Scientist: An arginine projects from a helix of this alphaproteobacterial lytic transglycosylase and meets glutamates from a designed nanobody.

The target sequence is: MIANLLSLVFIALQAAPGATDAAPPASAAVQTPSPLPADQQGALRCSAAFALIADRQRQGDEAALAYPPLGERGREFFVQSGARLMDDAGLTRETIALRMRVEANRILEEGSLDEIMPPCLLLLEASGL

The starting nanobody is: EVQLVESGGGLVQPGGSLTLSCAASGSTSSILTMAWYRQAPGKKRELVAEIWNFGLILYMDSVKGRFTISRDNAKNSVYLQMNSLRAEDTAVYYCAAFALVSRRKAEEHWGQGTLVTVSS

Here is the predicted structure of the unmutated complex.
């Protein structure tokens, strides 16, 4: 009686070809742009702060509703500031969009939204919006 | 978690029009922006249009005046109306959402893409 069991051990570890990393503009988001002068960086930061507050106001957040309404005024501030960034720093609309998302995330991570809102509101008033 | 499903891609002739749709589901109240990106063969993915919840809209220069992004908050959907299509608009179009994943962080979320081919 002969048991003839040939066990062939195949090394089945193949690295599958990576799925294309179809997700990023995350790679574009990882691409932190060069620093801006302080006034331009401040304008982007305030624009991002207004966007965060306006979104919370739209959702009925009581703390956010204690600020002035920022849906229209926040958009106008961003348009004005964005035009200056394109003129003075040569930024494209795509780069400005990226910088807005980066600034919004920085504000969230720092937990700094309520700290920066008072000086940002002063800047908004000074801009006539 | 936010999930995004694109539709409306297809074959169209130059000068034609097409409407892309993206339906968002899941934690849609956490979405701050919705956007369309595109990636042509051999090229980097690029922003086409972006819309923030409070109404801010941004377009890349080459599509401004031809493409219109819009949002239906009741349906949690974003649309891209593409007019006067050109061969260089051929790409896979991706819907994206920049959405809160915690009180301290927002991340990009992506659909699977829909192919637009502009050819005779």
């Amino acid at each position: 009686m002969i048991a003839n069991l040939l066990s062939l051990v195949f090394i089945a570890l193949q690295a599958a070809p990576g799925a294309t990393d179809a997700a990023p503009p995350a790679s574009a988001a990882v691409q932190t742009p060069s620093p801006l002068p302080a006034d331009q960086q401040g304008a982007l930061r305030c624009s991002a702060a207004f966007a965060l507050i306006a979104d919370r106001q739209r959702q009925g957040d009581e703390a956010a509703l204690a600020y002035p309404p920022l849906g229209e005024r926040g958009r106008e501030f961003f348009v004005q500031s964005g035009a200056r960034l394109m003129d003075d720093a040569g930024l494209t609309r795509e780069t400005i969009a990226l910088r807005m998302r980066v600034e919004a995330n920085r504000i969230l991570e720092e937990g700094s939204l309520d700290e920066i809102m008072p000086p940002c509101l002063l800047l908004l008033e000074a801009s006539g919006l | 978690e936010v999930q995004l499903v694109e539709s409306g891609g297809g074959l169209v002739q130059p000068g034609g029009s097409l409407t892309l749709s993206c339906a968002a589901s899941g934690s849609t109240s956490s979405i701050l922006t919705m956007a369309w990106y595109r990636q042509a063969p051999g090229k980097k993915r690029e922003l086409v249009a972006e819309i923030w919840n409070f109404g801010l809209i941004l377009y890349m220069d080459s599509v401004k005046g031809r493409f219109t992004i819009s949002r239906d908050n009741a349906k949690n959907s974003v649309y891209l109306q593409m007019n006067s299509l050109r061969a260089e608009d051929t790409a896979v179009y991706y819907c994206a959402a920049f959405a809160l994943v915690s009180r301290r962080k927002a991340e990009e979320h992506w659909g699977q893409g829909t192919l637009v081919t502009v050819s005779s």

Colleague: That is target R101, paired with binder E50 and E108, numbering each chain sequentially rather than by an antibody scheme. Nearby, CDR2 covers a nonpolar patch that includes target A51, F78 and M100, while CDR3 reaches target N105, L108 and E109. All structures and outcomes here are computed predictions, unverified by measurement. Each trial mutates the reference, meaning the best design so far.

Scientist: What do G55I and R103L do?

Colleague: Together they score far below the reference. In CDR2, isoleucine presses against target R75, which glycine only grazed, while CDR3 position 103 still just brushes target L108. The pose shifts, and binder F54 loses target A51, A54 and G71, perhaps displaced by its bulkier neighbor.

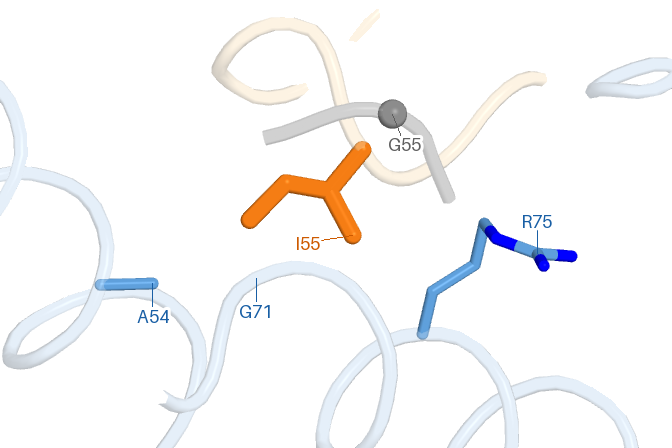
G55I near target A54, G71 and R75, with the old residue gray, the new one orange and target residues blue. Throughout, dashed lines are the polar contacts of just the one model drawn; the text counts only contacts that most of the models share.

Scientist: And L58K with R104T?

Colleague: That variant is far less likely to bind, by the model. In CDR2, L58 lay against target F78 and A97, and in CDR3, R104 hydrogen-bonded to the backbone of target E109. The variant cannot be placed reliably. A charge on the nonpolar patch could be costly, but this trial does not separate the mutations.

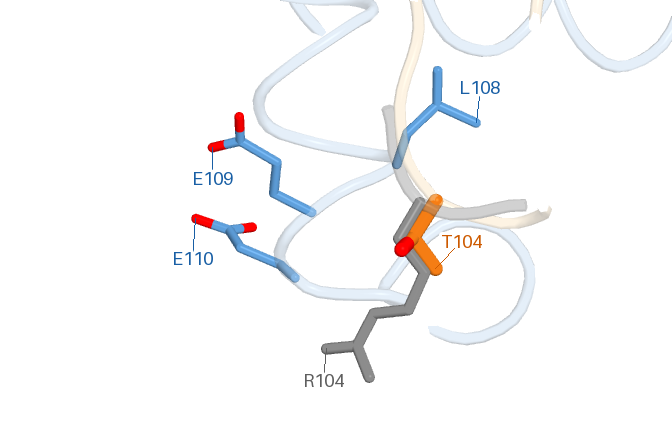
R104T laid onto the reference pose, near target L108, E109 and E110.

Scientist: How about F54D and A106T?

Colleague: They are predicted to be strongly deleterious. F54 in CDR2 nestled among target A51, A54, G71, G74 and R75, and the backbone of CDR3's A106 bonded to target N105. No dependable complex emerges. Aspartate would probably be a poor substitute for a ring resting on alanines and glycines.

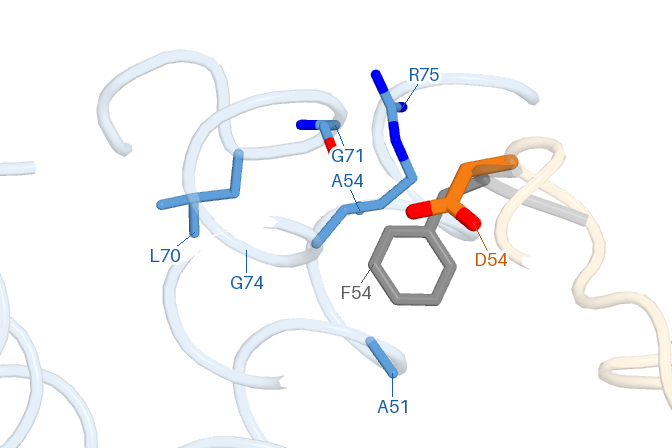
F54D laid onto the reference pose, among target A51, A54, L70, G71, G74 and R75.

Scientist: What follows from E50N plus N53H?

Colleague: The nanobody is predicted to bind much more weakly. These CDR2 residues made polar links, E50 a salt bridge to target R101 and N53 a hydrogen bond to target D55. The new arrangement is uncertain, and either the lost charge or the larger histidine could be responsible.

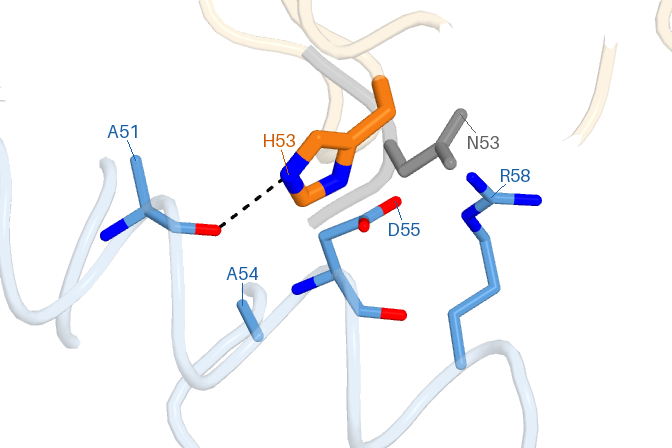
N53H near target A51, A54, D55 and R58.

Scientist: What about S29Y and E108K?

Colleague: The pair is computed to be unfavorable. In CDR1, the backbone of S29 bonded to target Q59, whereas tyrosine finds no stable partner. In CDR3, lysine replaces the salt bridge to target R101 with a nearby positive charge, which presumably repels it. The pose shifts, and new contacts from binder S30 and N53 to target D55 do not compensate.

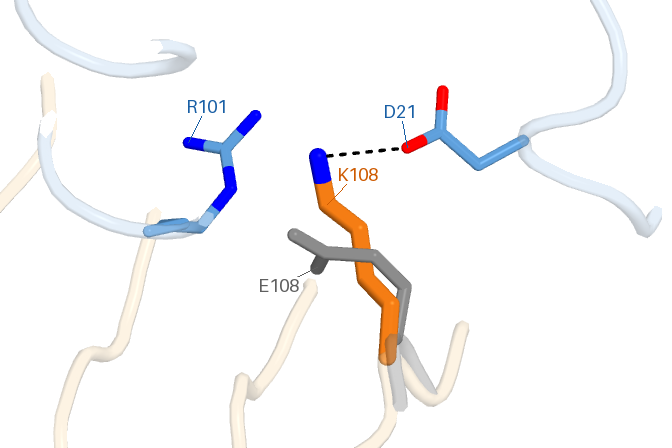
E108K near target D21 and R101, with the old binder laid onto the new pose.

Scientist: Suppose R104T is paired with E108L?

Colleague: That is predicted to be neutral, so the starting design remains the reference. Threonine keeps the backbone-to-backbone bond with target E109. Leucine gives up the salt bridge but leans against target P25 and R101, possibly offsetting the loss. The pose moves, and binder S29 loses its bond to target Q59. Since R104T is tolerated here, L58K looks the likelier cause of the earlier drop.

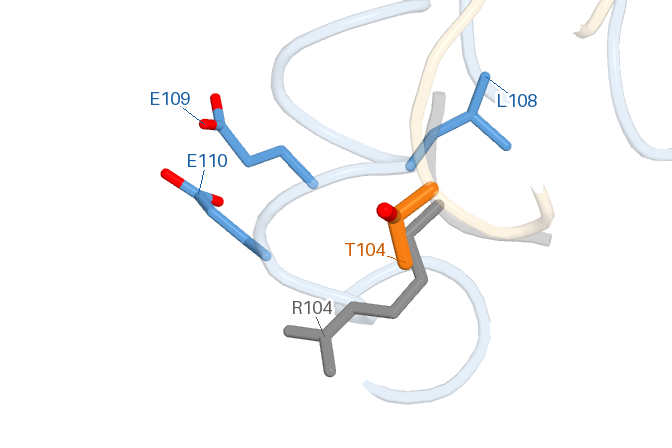
R104T beside target L108, E109 and E110.

Scientist: How do L56M and A106V fare?

Colleague: They score far below the reference. L56 in CDR2 rested on target R75 and F78, and binder A106 bonded through its backbone to target N105. The variant has no trustworthy placement. Branched valine might crowd that backbone bond, though methionine cannot be cleared.

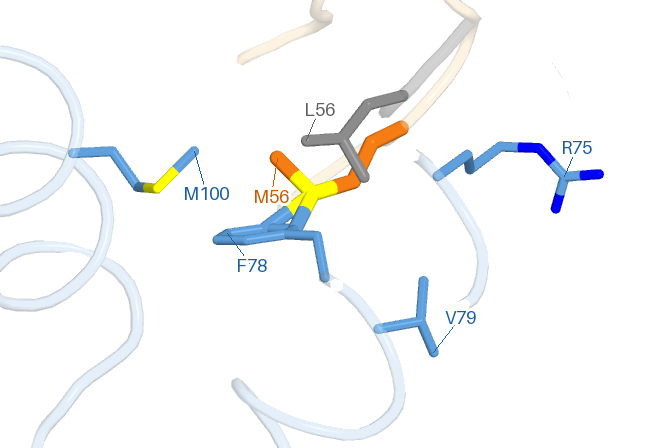
L56M near target R75, F78, V79 and M100.

Scientist: And N53S together with R104N?

Colleague: This variant is predicted to bind more tightly and becomes the reference. Serine keeps the hydrogen bond to target D55, and asparagine keeps the backbone bond to target E109. As the pose adjusts, framework N73 meets target R58 and binder F54 leaves target G74. A smaller residue at 53 may allow a closer fit, but neither mutation is tested alone.

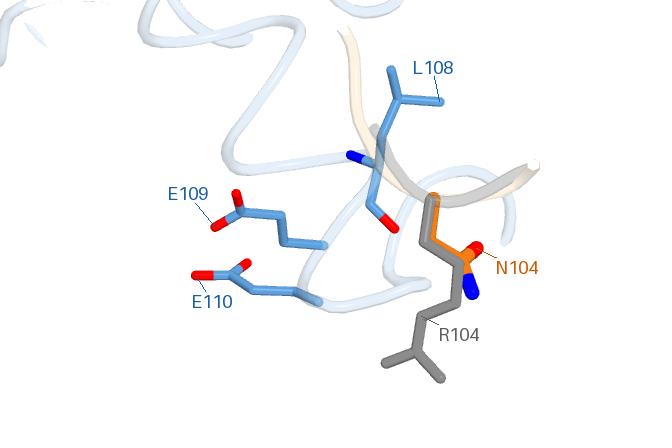
R104N beside target L108, E109 and E110.

Scientist: What happens with S30Y and W52T?

Colleague: They are computed to be highly unfavorable. In the reference, CDR1's S30 hydrogen-bonds to target D55 and Q59, and CDR2's W52 covers target A51 and M100. The model finds no convincing arrangement for the variant. Tyrosine may be too large for its polar niche, and threonine too small to replace an indole ring.

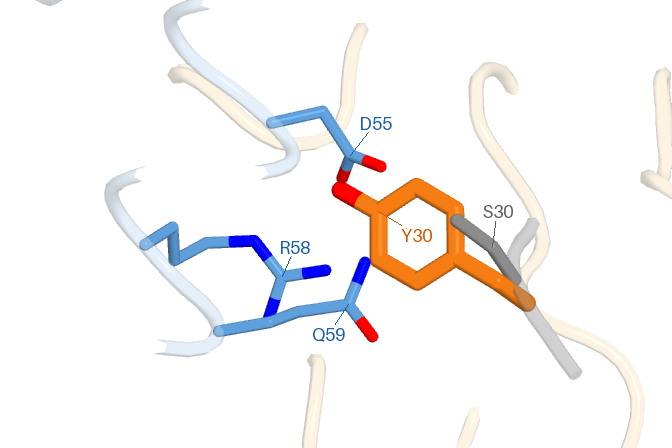
S30Y laid onto the reference pose, near target D55, R58 and Q59.

Scientist: What does S53Q do alone?

Colleague: It scores below the reference. Glutamine lies against target D55 and R58 but lacks serine's hydrogen bond to D55. Binder N73 loses target R58, and binder F54 trades target G71 for G74. Since both serine and asparagine make the bond, this position seems to suit a short polar side chain.

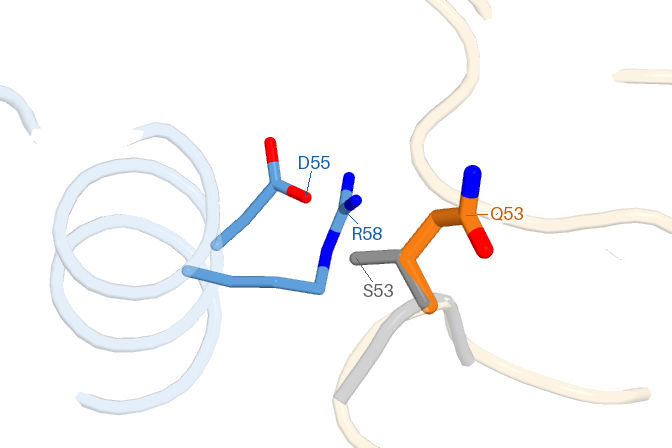
S53Q beside target D55 and R58.

Scientist: And S29T with R103L?

Colleague: They score about level with the reference and are not kept. Before and after, binder position 29 only skims target Q59, and position 103 only skims target L108, so little is at stake. This points to G55I as the probable problem in the first trial.

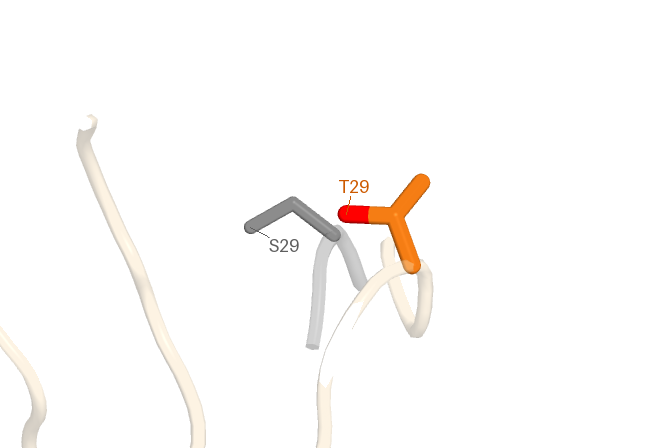
S29T, with no target residue close enough to be drawn.

Scientist: What about L32I by itself?

Colleague: It is predicted to be strongly deleterious. L32 in CDR1 fitted against target L52 and D55, and with isoleucine the model cannot settle on a complex. The side chains are equal in size, but isoleucine branches closer to the backbone, so shape appears to matter here.

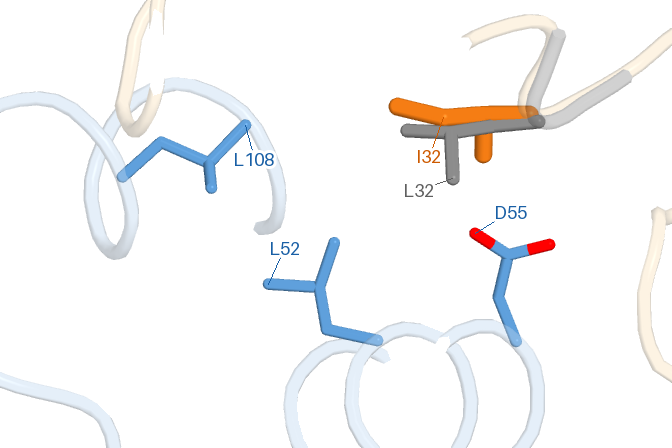
L32I laid onto the reference pose, near target L52, D55 and L108.

Scientist: And L32I combined with L100S?

Colleague: That nanobody is also predicted to bind far more weakly. Binder position 32 loses target L52 and D55, CDR3 position 100 loses target L108, and neither finds a lasting replacement. The backbone bond from binder F54 to target R75 goes too, as does binder N73's contact with target R58. L32I alone causes a large drop, so serine's share is unclear.

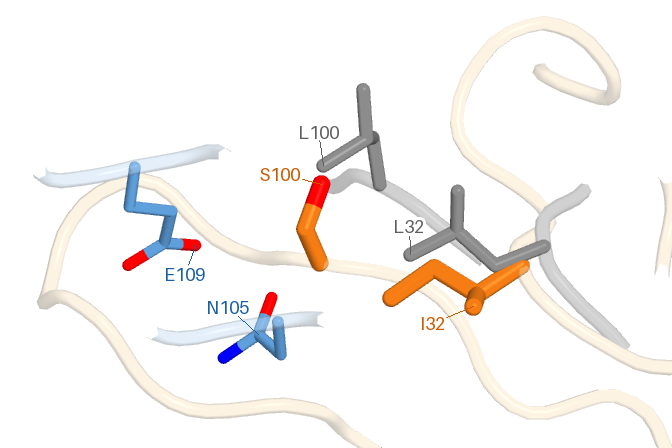
L32I and L100S with target N105 and E109, the old binder laid onto the new pose.

Scientist: How do L58F and N104K compare?

Colleague: They score above the reference, and both are carried forward. Phenylalanine keeps target F78 and A97 and also reaches I96, plausibly filling the nonpolar patch better. Lysine retains the backbone bond to target E109 and now lies against that residue. Binder T33 and W52 gain contact with target R101, and binder F54 regains target G74. Either mutation could contribute.

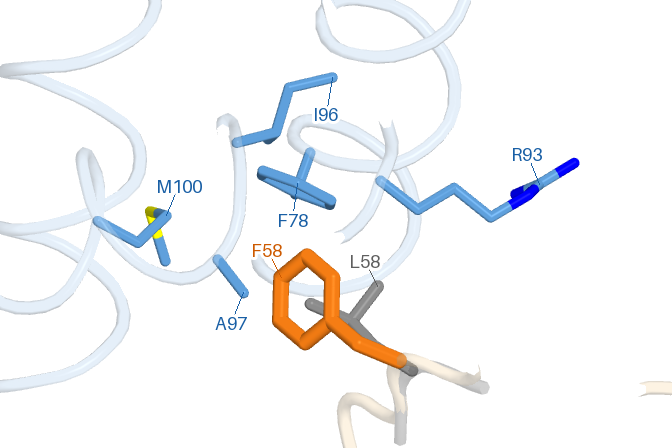
L58F among target F78, R93, I96, A97 and M100.

Scientist: What comes of F58L with E108D?

Colleague: The variant is less likely to bind, by the model. Leucine holds target F78 and A97 but no longer reaches I96, while aspartate preserves the salt bridge to target R101. The contacts just gained by binder T33, W52 and F54 disappear. Losing the ring may explain this, although the shorter acid could also matter.

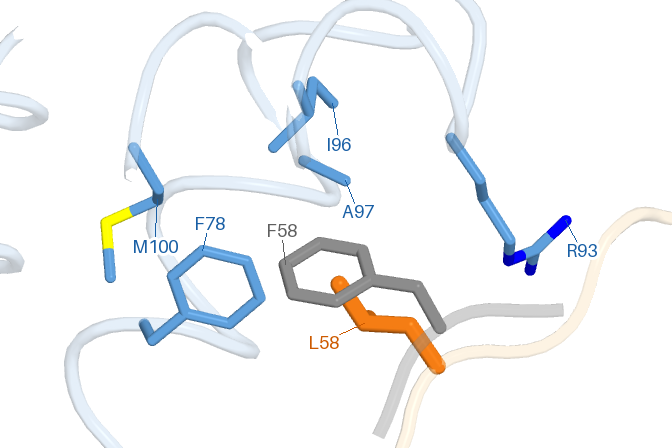
F58L, from the variant with E108D, near target F78, I96 and A97.

Scientist: And F58L with F98H?

Colleague: That combination is computed to be unfavorable. Leucine again loses target I96. In CDR3, F98 lay against target R101 and N105; histidine stays on R101 and hydrogen-bonds to N105. The pose shifts and binder W52 parts from target R101. Both trials containing F58L fall short, which suggests a preference for phenylalanine without isolating it.

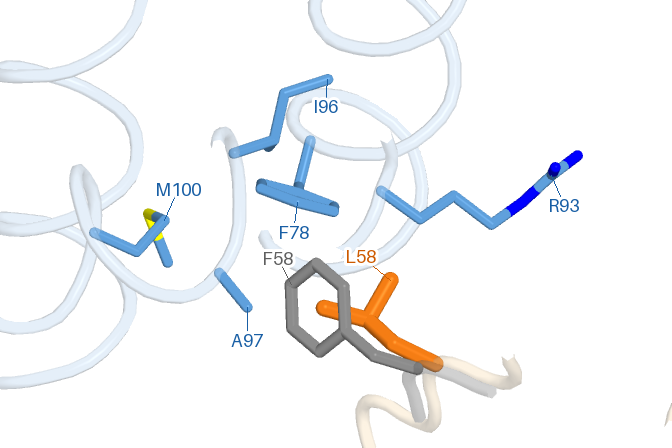
F58L, from the variant with F98H, near target F78, I96 and A97.

Scientist: What does L56G do?

Colleague: It is predicted to be beneficial and joins the reference. Leucine touched target F78, whereas glycine hardly reaches R75 or F78. However, binder W52 and F54 both now meet target F78, and W52 also reaches target A104. Binder F54 loses target G71, and binder L100 loses target L108. Removing the side chain seems to let the aromatic rings settle closer.

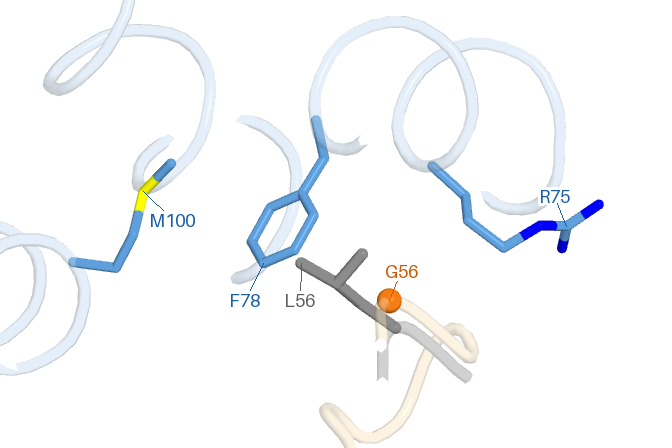
L56G near target R75, F78 and M100.

Scientist: Which design is best overall?

Colleague: The one carrying N53S, L56G, L58F and R104K relative to the start. It scores far above the starting design, and its interface is predicted with confidence.

Its sequence is: EVQLVESGGGLVQPGGSLTLSCAASGSTSSILTMAWYRQAPGKKRELVAEIWSFGGIFYMDSVKGRFTISRDNAKNSVYLQMNSLRAEDTAVYYCAAFALVSRKKAEEHWGQGTLVTVSS

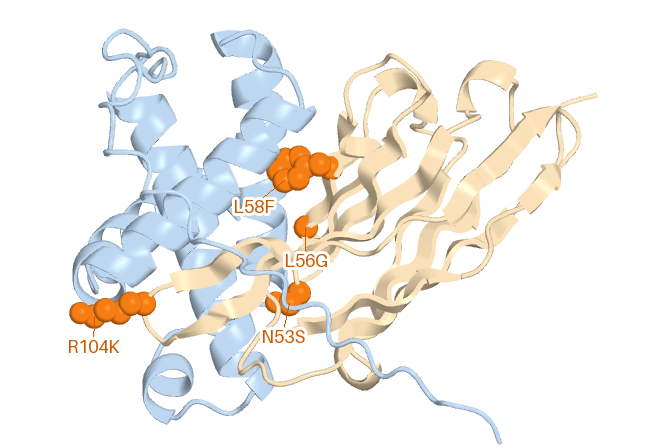
The final complex, with the target pale blue, the binder pale orange and side chains that differ from the start as orange spheres.

Scientist: So what does this target want from a binder?

Colleague: The predictions favor aromatic rings at binder positions 52, 54 and 58, gathered around target F78 and the surrounding nonpolar surface, with glycine at 56 apparently making room. Near target D55, they favor leucine at binder position 32 and small hydrogen-bonding residues at 30 and 53. Target R101 is met by binder E50 and E108, although leucine at 108 is tolerated in one pairing. Binder position 104 holds target E109 through its backbone and accepts varied side chains.

The clearest things to avoid in the binder are isoleucine at 32 and glutamine at 53. Paired mutations also argue, less directly, against bulk at 30 or 55, losing the rings at 52 or 54, branched residues at 106, and positive charge at 58 or 108.